# An antibody Fv against a tetratricopeptide repeat protein

The starting design is an antibody Fv, a paired heavy-chain and light-chain variable domain, with no reliably predicted way of sitting on its target. That target is tetratricopeptide repeat protein 1-like from Pentapetalae, possibly just one domain of it. All structures and binding effects here are computational predictions, with no experimental measurement behind them.

Target sequence: MHLNKEKYDNTVKECTKALDLNPVYIKALVRRGEAHEKLEHFEEAIADMKKILEIDPSNDQARKAIRRLEPLAAEKREMMKR

Starting design: VH: QVQLQESGPGLVKPSETLSLTCTVSGGSISSSDAYWGWIRQPPGKGLEWIGSIDRRGRTNYNPSLKSRVTISVDTSKNQFSLKMNSMTAADTAVYYCARIYAIRSPRSRFRKSHFFLYWGQGTLVTVSS VL: QSALTQPPSVSGAPGQRVAISCTGSSANIGALVLVHWYQQLPRTAPKLLIYGNNIRASGVPDRFSGSQSGTSASLVITGLQPEDEADYFCQSTDSSSGVNVFGTGTKVTVL

Computed backbone of the complex, before any changes:
């Protein structure tokens, strides 16, 4: 659990550095969004998928990911209100 | 999906001012990672960058045109505009608006390189008496 | 007006390989300047093909590739197809002035 969290945190950092250099790097957005999902950062994962769709509107993988992630983000928001 | 559309007059008399507007749809002009620009192409010829503007209104112009060009942004209308004074027959061209991104080389990360990802369809502007 | 130099035209038969060179002037200062490539089909706006020397834009087929060495860049089209008949432009940003400069353009003819 702890080693997996560190792996995904490092992936987010690496992809963020790559996106500083190339803001339209779809592979980095995919990797960062997946790492965010594993960290249960669902809003951040959705933001990365939406950026992919801005760059490539035909990206079905990103669209499917948003549909899957939005209920998870809503569930987490509901849990945090408690 | 991001779309850009140029609008404005297709005919301008010599010495008059060209005024064009680019309307952005499917995305926000206030995106922090993009710049907005104008490029022109005389019929049958190559492409010439005119200038660009960021979301805060900072401009960068082609030095060859700088004295005649003003680019502006209106975030409330999701639009940016081009004005070019003192038009001549040499300014007859198709005018494009575009969304610009900056990329840095790993070898020279302090140097930005701009590329033009989305283009409008273009509008022909003819300068004629 | 400063421009990147390209050959005016190249041609090839379907299935062949064509290459388009793009050479910077001293004003554009070469080796650390990233080069981008655009395809312009007749009566249409340019479309980004390659950016950052060698990165294909979304949806661009693998038969398009880019490279850069010294003050020159190259766009290569392998497996040439009839729909590749178009004008091709390189583009860079001068590192000192920030001026965006396009190449002179190359017409690719498919025989």
């Amino acid at each position: 659990m702890h080693l997996n969290k560190e792996k995904y945190d490092n992936t987010v950092k690496e992809c963020t550095k790559a996106l500083d250099l190339n803001p339209v790097y779809i592979k980095a957005l995919v990797r960062r969004g997946e790492a965010h999902e594993k960290l249960e950062h669902f809003e951040e994962a959705i933001a990365d998928m939406k950026k992919i769709l801005e760059i490539d509107p035909s990206n079905d993988q990103a669209r499917k990911a948003i549909r899957r992630l939005e209920p998870l983000a809503a569930e987490k928001r509901e849990m945090m209100k408690r | 999906q991001v779309q850009l559309q140029e609008s404005g007059p297709g005919l301008v008399k010599p010495s008059e001012t060209l005024s064009l507007t680019c309307t952005v749809s499917g995305g926000s002009i206030s995106s922090s990672d993009a710049y907005w620009g104008w490029i022109r192409q005389p019929p049958g010829k190559g492409l010439e960058w005119i200038g660009s503007i960021d979301r805060r209104g900072r401009t960068n112009y082609n030095p060859s045109l700088k004295s005649r060009v003003t680019i502006s942004v209106d975030t409330s209308k999701n639009q940016f505009s081009l004005k070019m004074n003192s038009m001549t027959a040499a300014d007859t061209a198709v005018y494009y608006c575009a969304r610009i991104y900056a990329i840095r080389s790993p070898r020279s990360r302090f140097r930005k390189s701009h590329f033009f990802l989305y283009w409008g369809q273009g509008t022909l502007v003819t300068v004629s008496s | 007006q400063s421009a990147l130099t390209q050959p005016p035209s190249v041609s090839g038969a379907p299935g062949q390989r064509v290459a388009i060179s793009c050479t910077g002037s001293s004003a554009n200062i070469g080796a650390l300047v990233l080069v981008h490539w655009y395809q312009q089909l007749p009566r249409t706006a340019p479309k980004l093909l390659i950016y950052g020397n060698n990165i294909r834009a979304s949806g661009v087929p693998d038969r398009f590739s880019g490279s850069q060495s010294g003050t020159s860049a190259s766009l290569v089209i392998t497996g040439l197809q009839p729909e590749d008949e178009a004008d091709y432009f390189c583009q860079s940003t001068d590192s000192s002035s920030g001026v965006n400069v396009f190449g002179t353009g190359t017409k690719v003819t498919v025989l």

Residues are numbered sequentially along each chain, not by an antibody numbering scheme. Each variant is built on the best design so far and compared with it.

## CDR-H3 and CDR-H1

Heavy-chain R99N, in CDR-H3, is computed to be unfavorable. The swap replaces a long, positively charged side chain with a short, neutral one. Neither version settles into a dependable pose, so contacts cannot explain the result. The starting design stays.

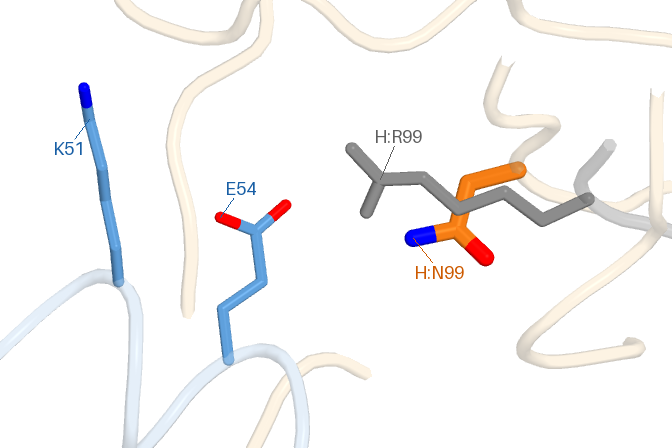
Heavy-chain R99N near target Lys51 and Glu54, with the old side chain gray, the new one orange and target residues blue, as in all the close-ups. The close-ups each come from a single predicted structure, whose polar contacts are dashed; only those that persist from model to model count as bonds in the text.

Heavy-chain A34S+L117Y is computed to be strongly favorable, and both swaps are kept. The Fv now has a defined placement, with Tyr117 in CDR-H3 hydrogen-bonding to the backbone of target Ile55. Ser34 in CDR-H1 makes no lasting contact. Tyrosine offers a broad ring and a hydroxyl that leucine lacks, which may help, although this pair cannot apportion the credit.

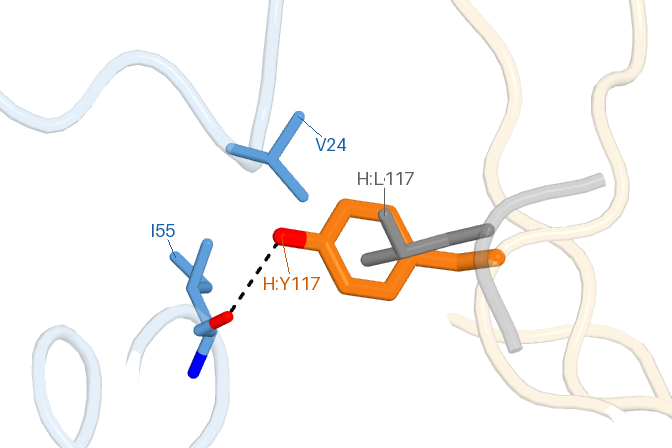
Heavy-chain L117Y with target Val24 and Ile55.

The next variant, heavy-chain S32T+Y118F, is computed to be favorable and becomes the best design so far. Position 32 in CDR-H1 has no stable contact before or after. In CDR-H3, Tyr118 hydrogen-bonds to the backbone of target Glu54 and Ile55, whereas Phe118, lacking the hydroxyl, only grazes them. The contacts do not explain the gain, but they show that a design can improve while losing hydrogen bonds.

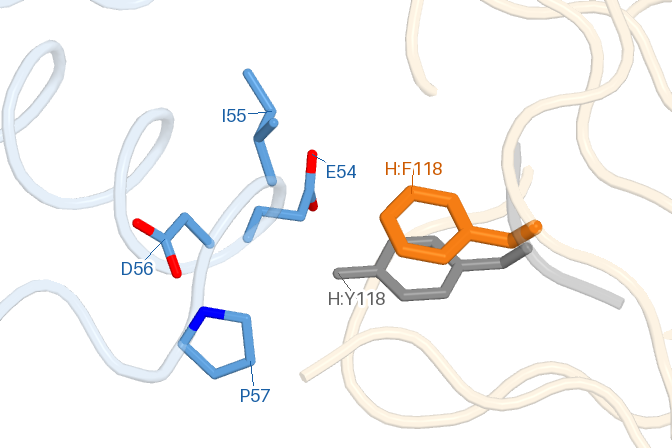
Heavy-chain Y118F with target Glu54, Ile55, Asp56 and Pro57.

For heavy-chain G26S+Y117T, the computed effect is strongly unfavorable. Tyr117 by now packs against target Val24 and Ile55, while the smaller threonine only brushes Ile55 and Pro57 in a different pose. In CDR-H1, Gly26 lightly touches target Glu54, and serine loses that touch. Removing the ring from a hydrophobic surface is a plausible cause, though Ser26 may contribute.

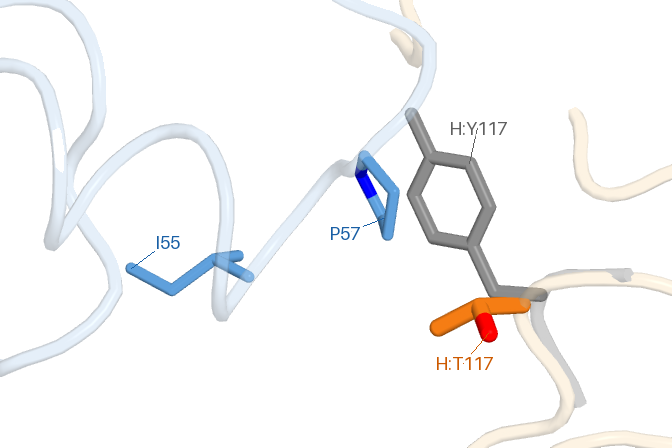
Heavy-chain Y117T with target Ile55 and Pro57, the two designs superimposed.

## CDR-L2 and the heavy-chain loops

Light-chain I55Q, in CDR-L2, is computed to be neutral and is not adopted. The isoleucine makes only a glancing contact with target Asn22, and glutamine makes no consistent one. So marginal a contact appears to be worth little in this design.

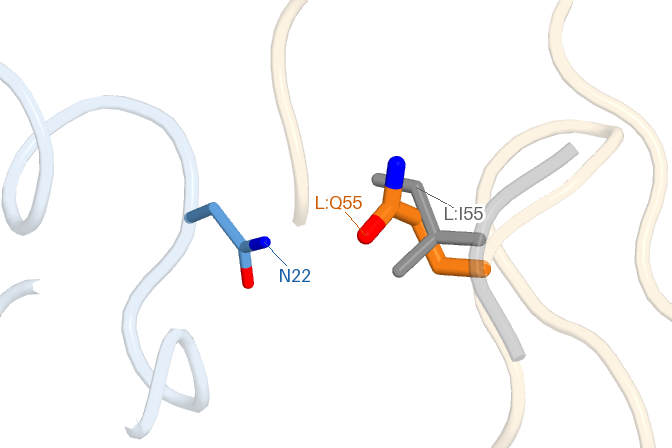
Light-chain I55Q with target Asn22.

Heavy-chain G26I+F118V is computed to be highly unfavorable. Gly26 lightly touches target Glu54, and Phe118 skims Glu54 and Ile55, yet replacing them leaves no trustworthy pose. Both new residues branch close to the backbone and might disturb the loop shapes, but their effects cannot be separated.

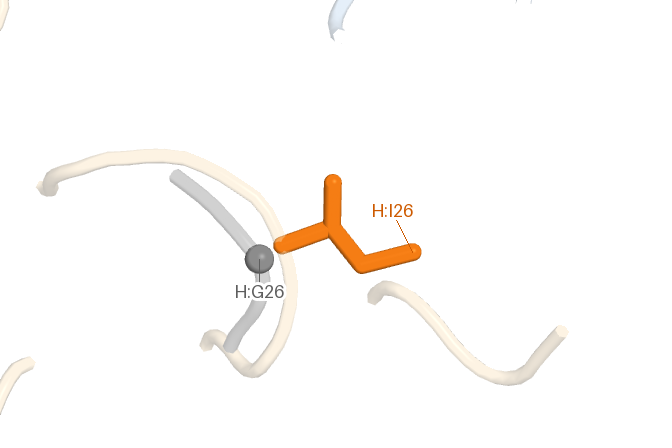
Heavy-chain G26I, with no target residue near enough to draw.

Restoring alanine with heavy-chain S34A is computed to be favorable, and the swap is carried forward. Neither residue has a stable target contact, but the interface shifts. Heavy-chain Val2 gains a backbone-to-backbone hydrogen bond with target Glu54, Ser31 bonds to Glu54, and Thr32 bonds to target Lys51. Heavy-chain Arg99 also loses a close like-charge approach to Lys51.

In exchange, heavy-chain Ile103 stops packing on target Asn22, and Arg104 loses a hydrogen bond to the backbone of target Asp20. Alanine probably acts indirectly, through the seating of CDR-H1. Its success suggests that Tyr117 drove the earlier gain.

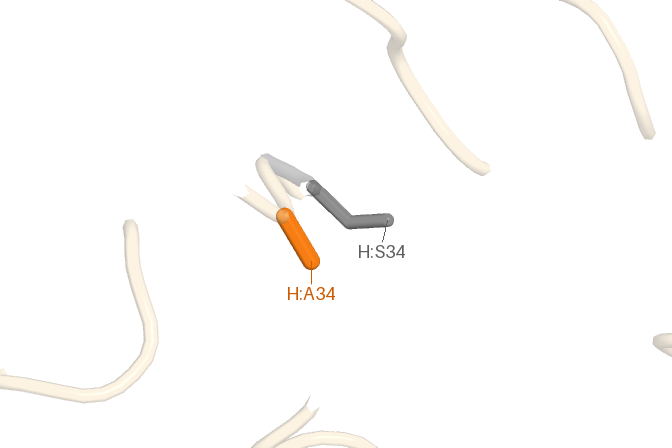
Heavy-chain S34A in superimposed designs, with no target residue near enough to draw.

A large unfavorable effect is computed for heavy-chain S105K+F118Y, both in CDR-H3. Lys105 loses serine's light touch on target Leu21, while Tyr118 recovers its hydrogen bonds to the backbone of target Glu54 and Ile55. New contacts form around target Leu21, Asn22 and Pro23, but the bonds from heavy-chain Val2, Ser31 and Thr32 disappear. Those three may matter more than their replacements, though either swap could be responsible.

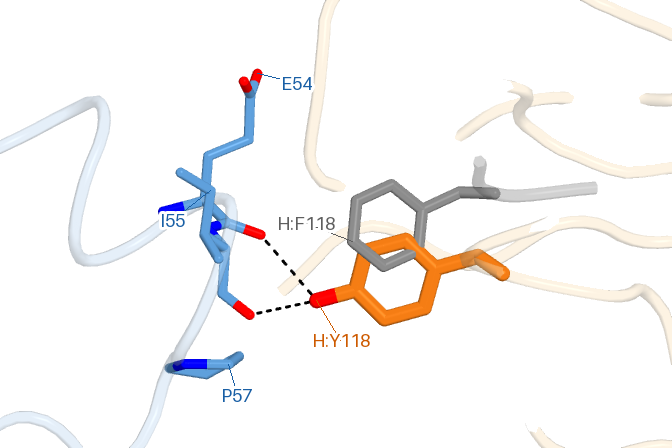
Heavy-chain F118Y with target Glu54, Ile55 and Pro57.

Heavy-chain G26S+R104N is computed to be unfavorable. In CDR-H3, Asn104 keeps both arginine's packing on target Asp20 and the backbone-to-backbone hydrogen bond, which needs no particular side chain. Ser26 loses glycine's slight contact with target Leu53 and Glu54. Heavy-chain Gln1 leaves target Pro57, while Tyr101 gains a bond to Glu54. Glycine may suit this spot, but it is never replaced alone.

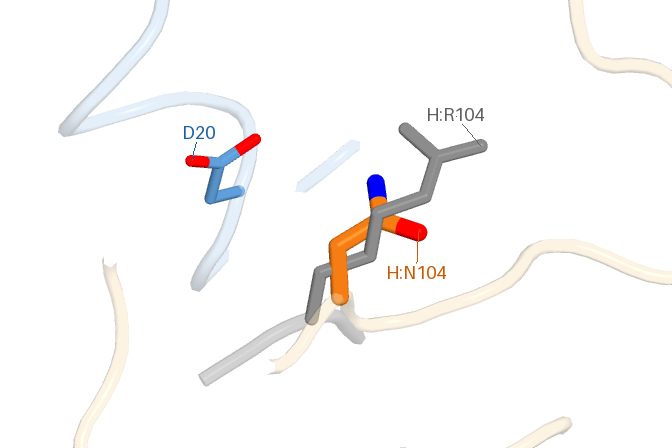
Heavy-chain R104N with target Asp20.

## The light-chain surface and the middle of CDR-H3

On the light chain, Y51Q+I55L is computed to be unfavorable. The framework residue Tyr51 hydrogen-bonds to target Asn22 and packs against Asn22 and Val24. Glutamine keeps the bond but loses the packing, while light-chain Leu55 brushes Asn22 much as isoleucine does. Although heavy-chain Phe115 picks up contact with Val24, the missing ring is the likelier explanation for the decline.

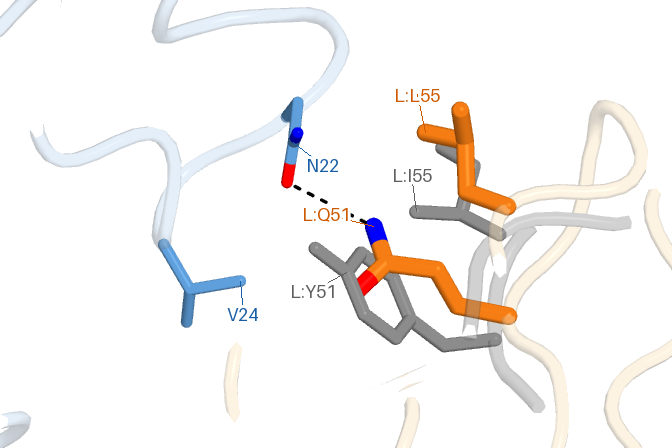
Light-chain Y51Q+I55L with target Asn22 and Val24.

Heavy-chain F115Q alone is computed to be strongly unfavorable. Phe115, in CDR-H3, rests on target Pro23, and with glutamine the complex has no reliable pose. Aromatic faces pack well against proline rings, and a flexible polar side chain probably cannot supply the same support.

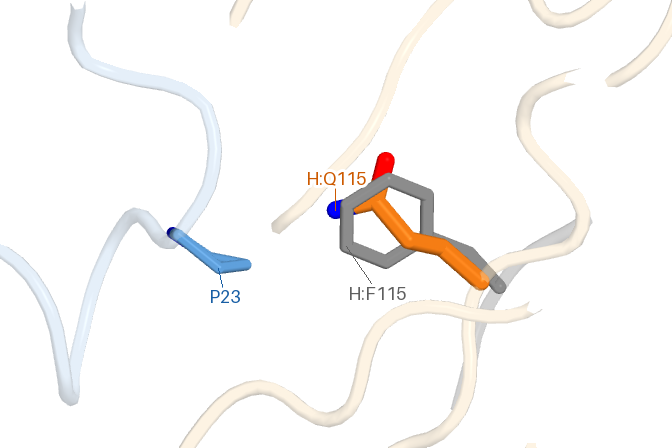
Heavy-chain F115Q with target Pro23, the two designs superimposed.

Combining heavy-chain P106Q with light-chain Y51W is computed to be very unfavorable. The pose changes. Pro106 in CDR-H3 grazes target Asp20, whereas Gln106 bonds to target Asp56 and packs on Ser58. Trp51 trades tyrosine's contacts with target Asn22 for Pro23 and Ile55, retaining Val24. Either a looser loop or a bulkier ring could move the Fv, and the new contacts evidently do not compensate.

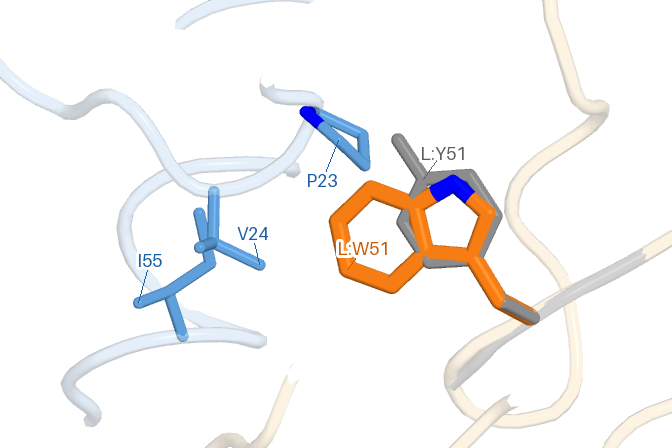
Light-chain Y51W with target Pro23, Val24 and Ile55, the two designs superimposed.

Essentially no change is computed for heavy-chain R104H with light-chain I55F, and neither is kept. His104 preserves the backbone bond to target Asp20 but loses the packing, and light-chain Phe55 still just skims target Asn22. Heavy-chain Ser105 now packs on target Leu21, while Arg107 packs on target Lys17 and forms a salt bridge with Asp20. These gains may offset the loss.

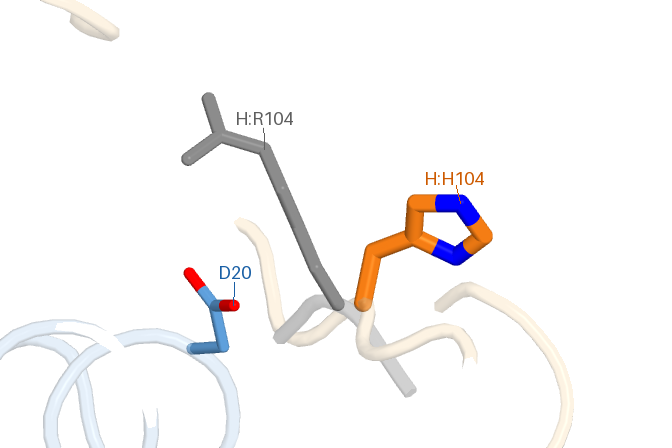
Heavy-chain R104H with target Asp20.

## CDR-H1, CDR-H3 and the adjoining light chain

Heavy-chain H114Y with light-chain L32F is computed to be unfavorable. Neither position, in CDR-H3 and CDR-L1 respectively, holds a target contact before or after. Elsewhere, contacts form with target Asp20, Asn22 and Pro23, while heavy-chain Val2, Ser31 and Thr32 lose their bonds to target Glu54 and Lys51. That same loss accompanies S105K+F118Y, strengthening the inference that these bonds matter.

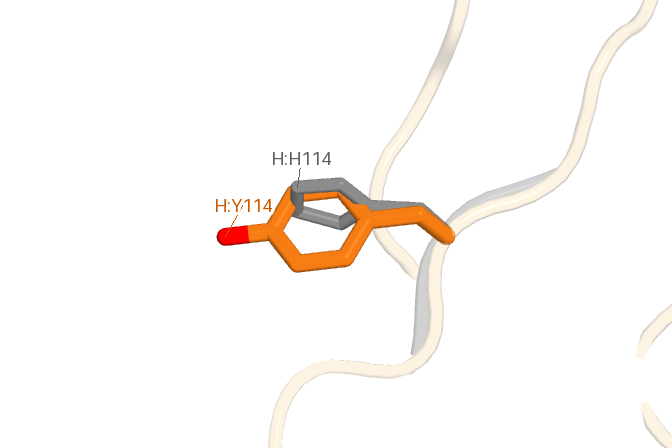
Heavy-chain H114Y in superimposed designs, with no target residue near enough to draw.

For heavy-chain T32R, the computed effect is unfavorable. Threonine's hydrogen bond to target Lys51 gives way to one made through the backbone of Arg32. A short, neutral hydroxyl can accept a bond from lysine, whereas arginine brings a like charge and more flexibility, either of which could explain the cost.

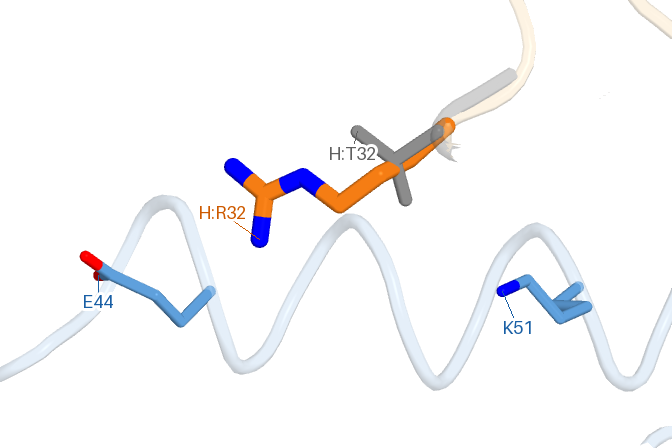
Heavy-chain T32R with target Glu44 and Lys51.

Heavy-chain P106L+Y117G is computed to be sharply unfavorable. Tyr117's packing on target Val24 and Pro106's light touch on target Asp20 give way to a complex with no credible pose. Removing the ring while probably loosening CDR-H3 echoes earlier losses at both positions, though neither swap is isolated.

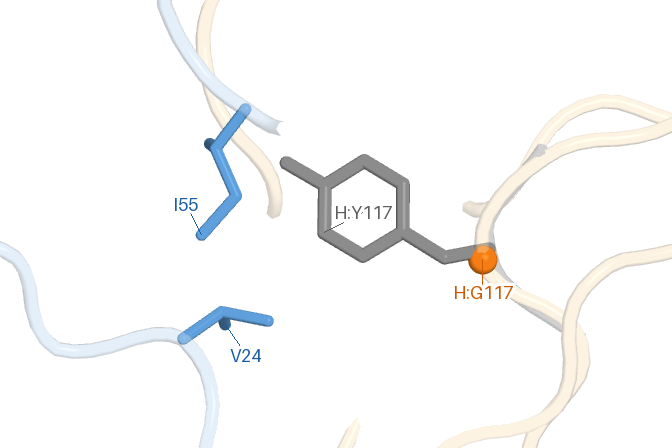
Heavy-chain Y117G with target Val24 and Ile55, the two designs superimposed.

Light-chain Y51F is computed to be favorable and is carried forward. Phenylalanine gives up the hydrogen bond to target Asn22 but keeps the packing on Asn22 and Val24, and light-chain Ile55 now packs on Asn22 too. Together with the glutamine and tryptophan variants, this suggests that the position wants a ring of about this size, with no need for a polar group.

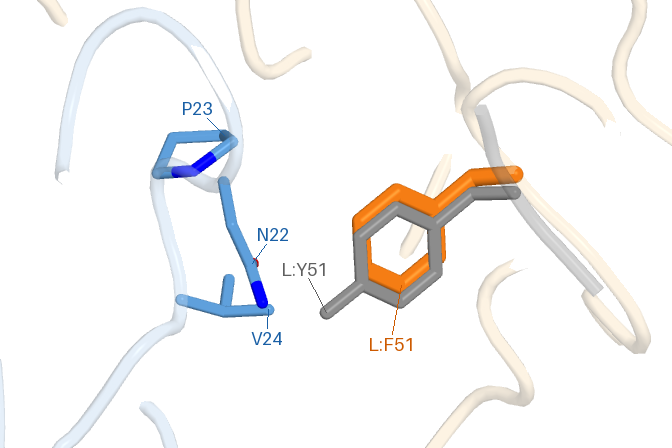
Light-chain Y51F with target Asn22, Pro23 and Val24.

Heavy-chain Y101N, in CDR-H3, is computed to be strongly unfavorable. Tyr101 lies against target Pro23 and Val24, and asparagine leaves the Fv without a dependable placement. A small amide probably cannot cover this nonpolar patch.

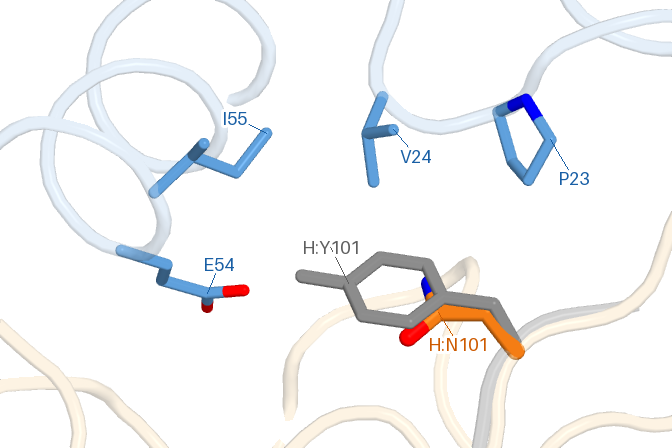
Heavy-chain Y101N with target Pro23, Val24, Glu54 and Ile55, the two designs superimposed.

## The interface as a whole

The best design overall carries heavy-chain S32T+L117Y+Y118F and light-chain Y51F. It is computed to be far more favorable than the start, with a confidently predicted interface.

Final design: VH: QVQLQESGPGLVKPSETLSLTCTVSGGSISSTDAYWGWIRQPPGKGLEWIGSIDRRGRTNYNPSLKSRVTISVDTSKNQFSLKMNSMTAADTAVYYCARIYAIRSPRSRFRKSHFFYFWGQGTLVTVSS VL: QSALTQPPSVSGAPGQRVAISCTGSSANIGALVLVHWYQQLPRTAPKLLIFGNNIRASGVPDRFSGSQSGTSASLVITGLQPEDEADYFCQSTDSSSGVNVFGTGTKVTVL

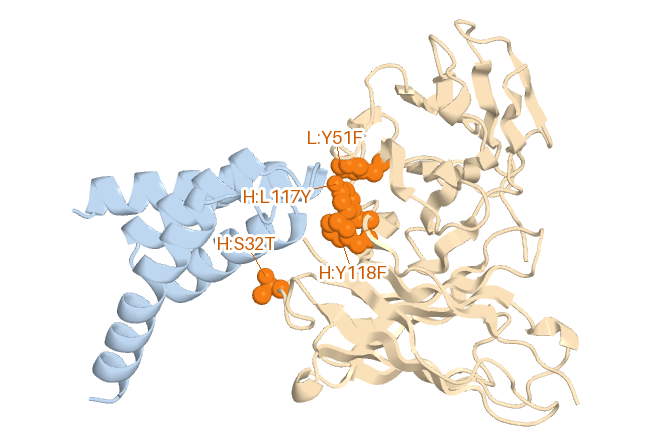
The final complex, with the target pale blue, the binder pale orange and side chains that differ from the start as orange spheres.

The predictions favor aromatic cover for the target loop formed by Asn22, Pro23 and Val24. Heavy-chain Tyr101, Phe115 and Tyr117 and light-chain Phe51 provide it, with the clearest evidence at 101, 115 and 51, where single swaps are made. Heavy-chain Ile103 and Pro106 extend the packing to target Leu21, and the backbone of heavy-chain Arg104 bonds to target Asp20.

The helical target residues Lys51 and Glu54 favor polar and oppositely charged partners. Lys51 meets heavy-chain Thr32 and forms a salt bridge with Asp33. Glu54 forms a salt bridge with heavy-chain Arg99 and hydrogen-bonds to Ser31 and the backbone of Val2. Heavy-chain Ala34 appears to support this arrangement indirectly.

Light-chain position 55 seems tolerant, while results from paired swaps tentatively favor retaining heavy-chain Gly26, Pro106 and Phe118. Above all, the predictions argue against replacing the rings over target Pro23 and Val24 with small or polar residues, placing arginine at heavy-chain position 32, or gaining contacts elsewhere at the expense of the hydrogen bonds that heavy-chain Val2, Ser31 and Thr32 make with target Glu54 and Lys51.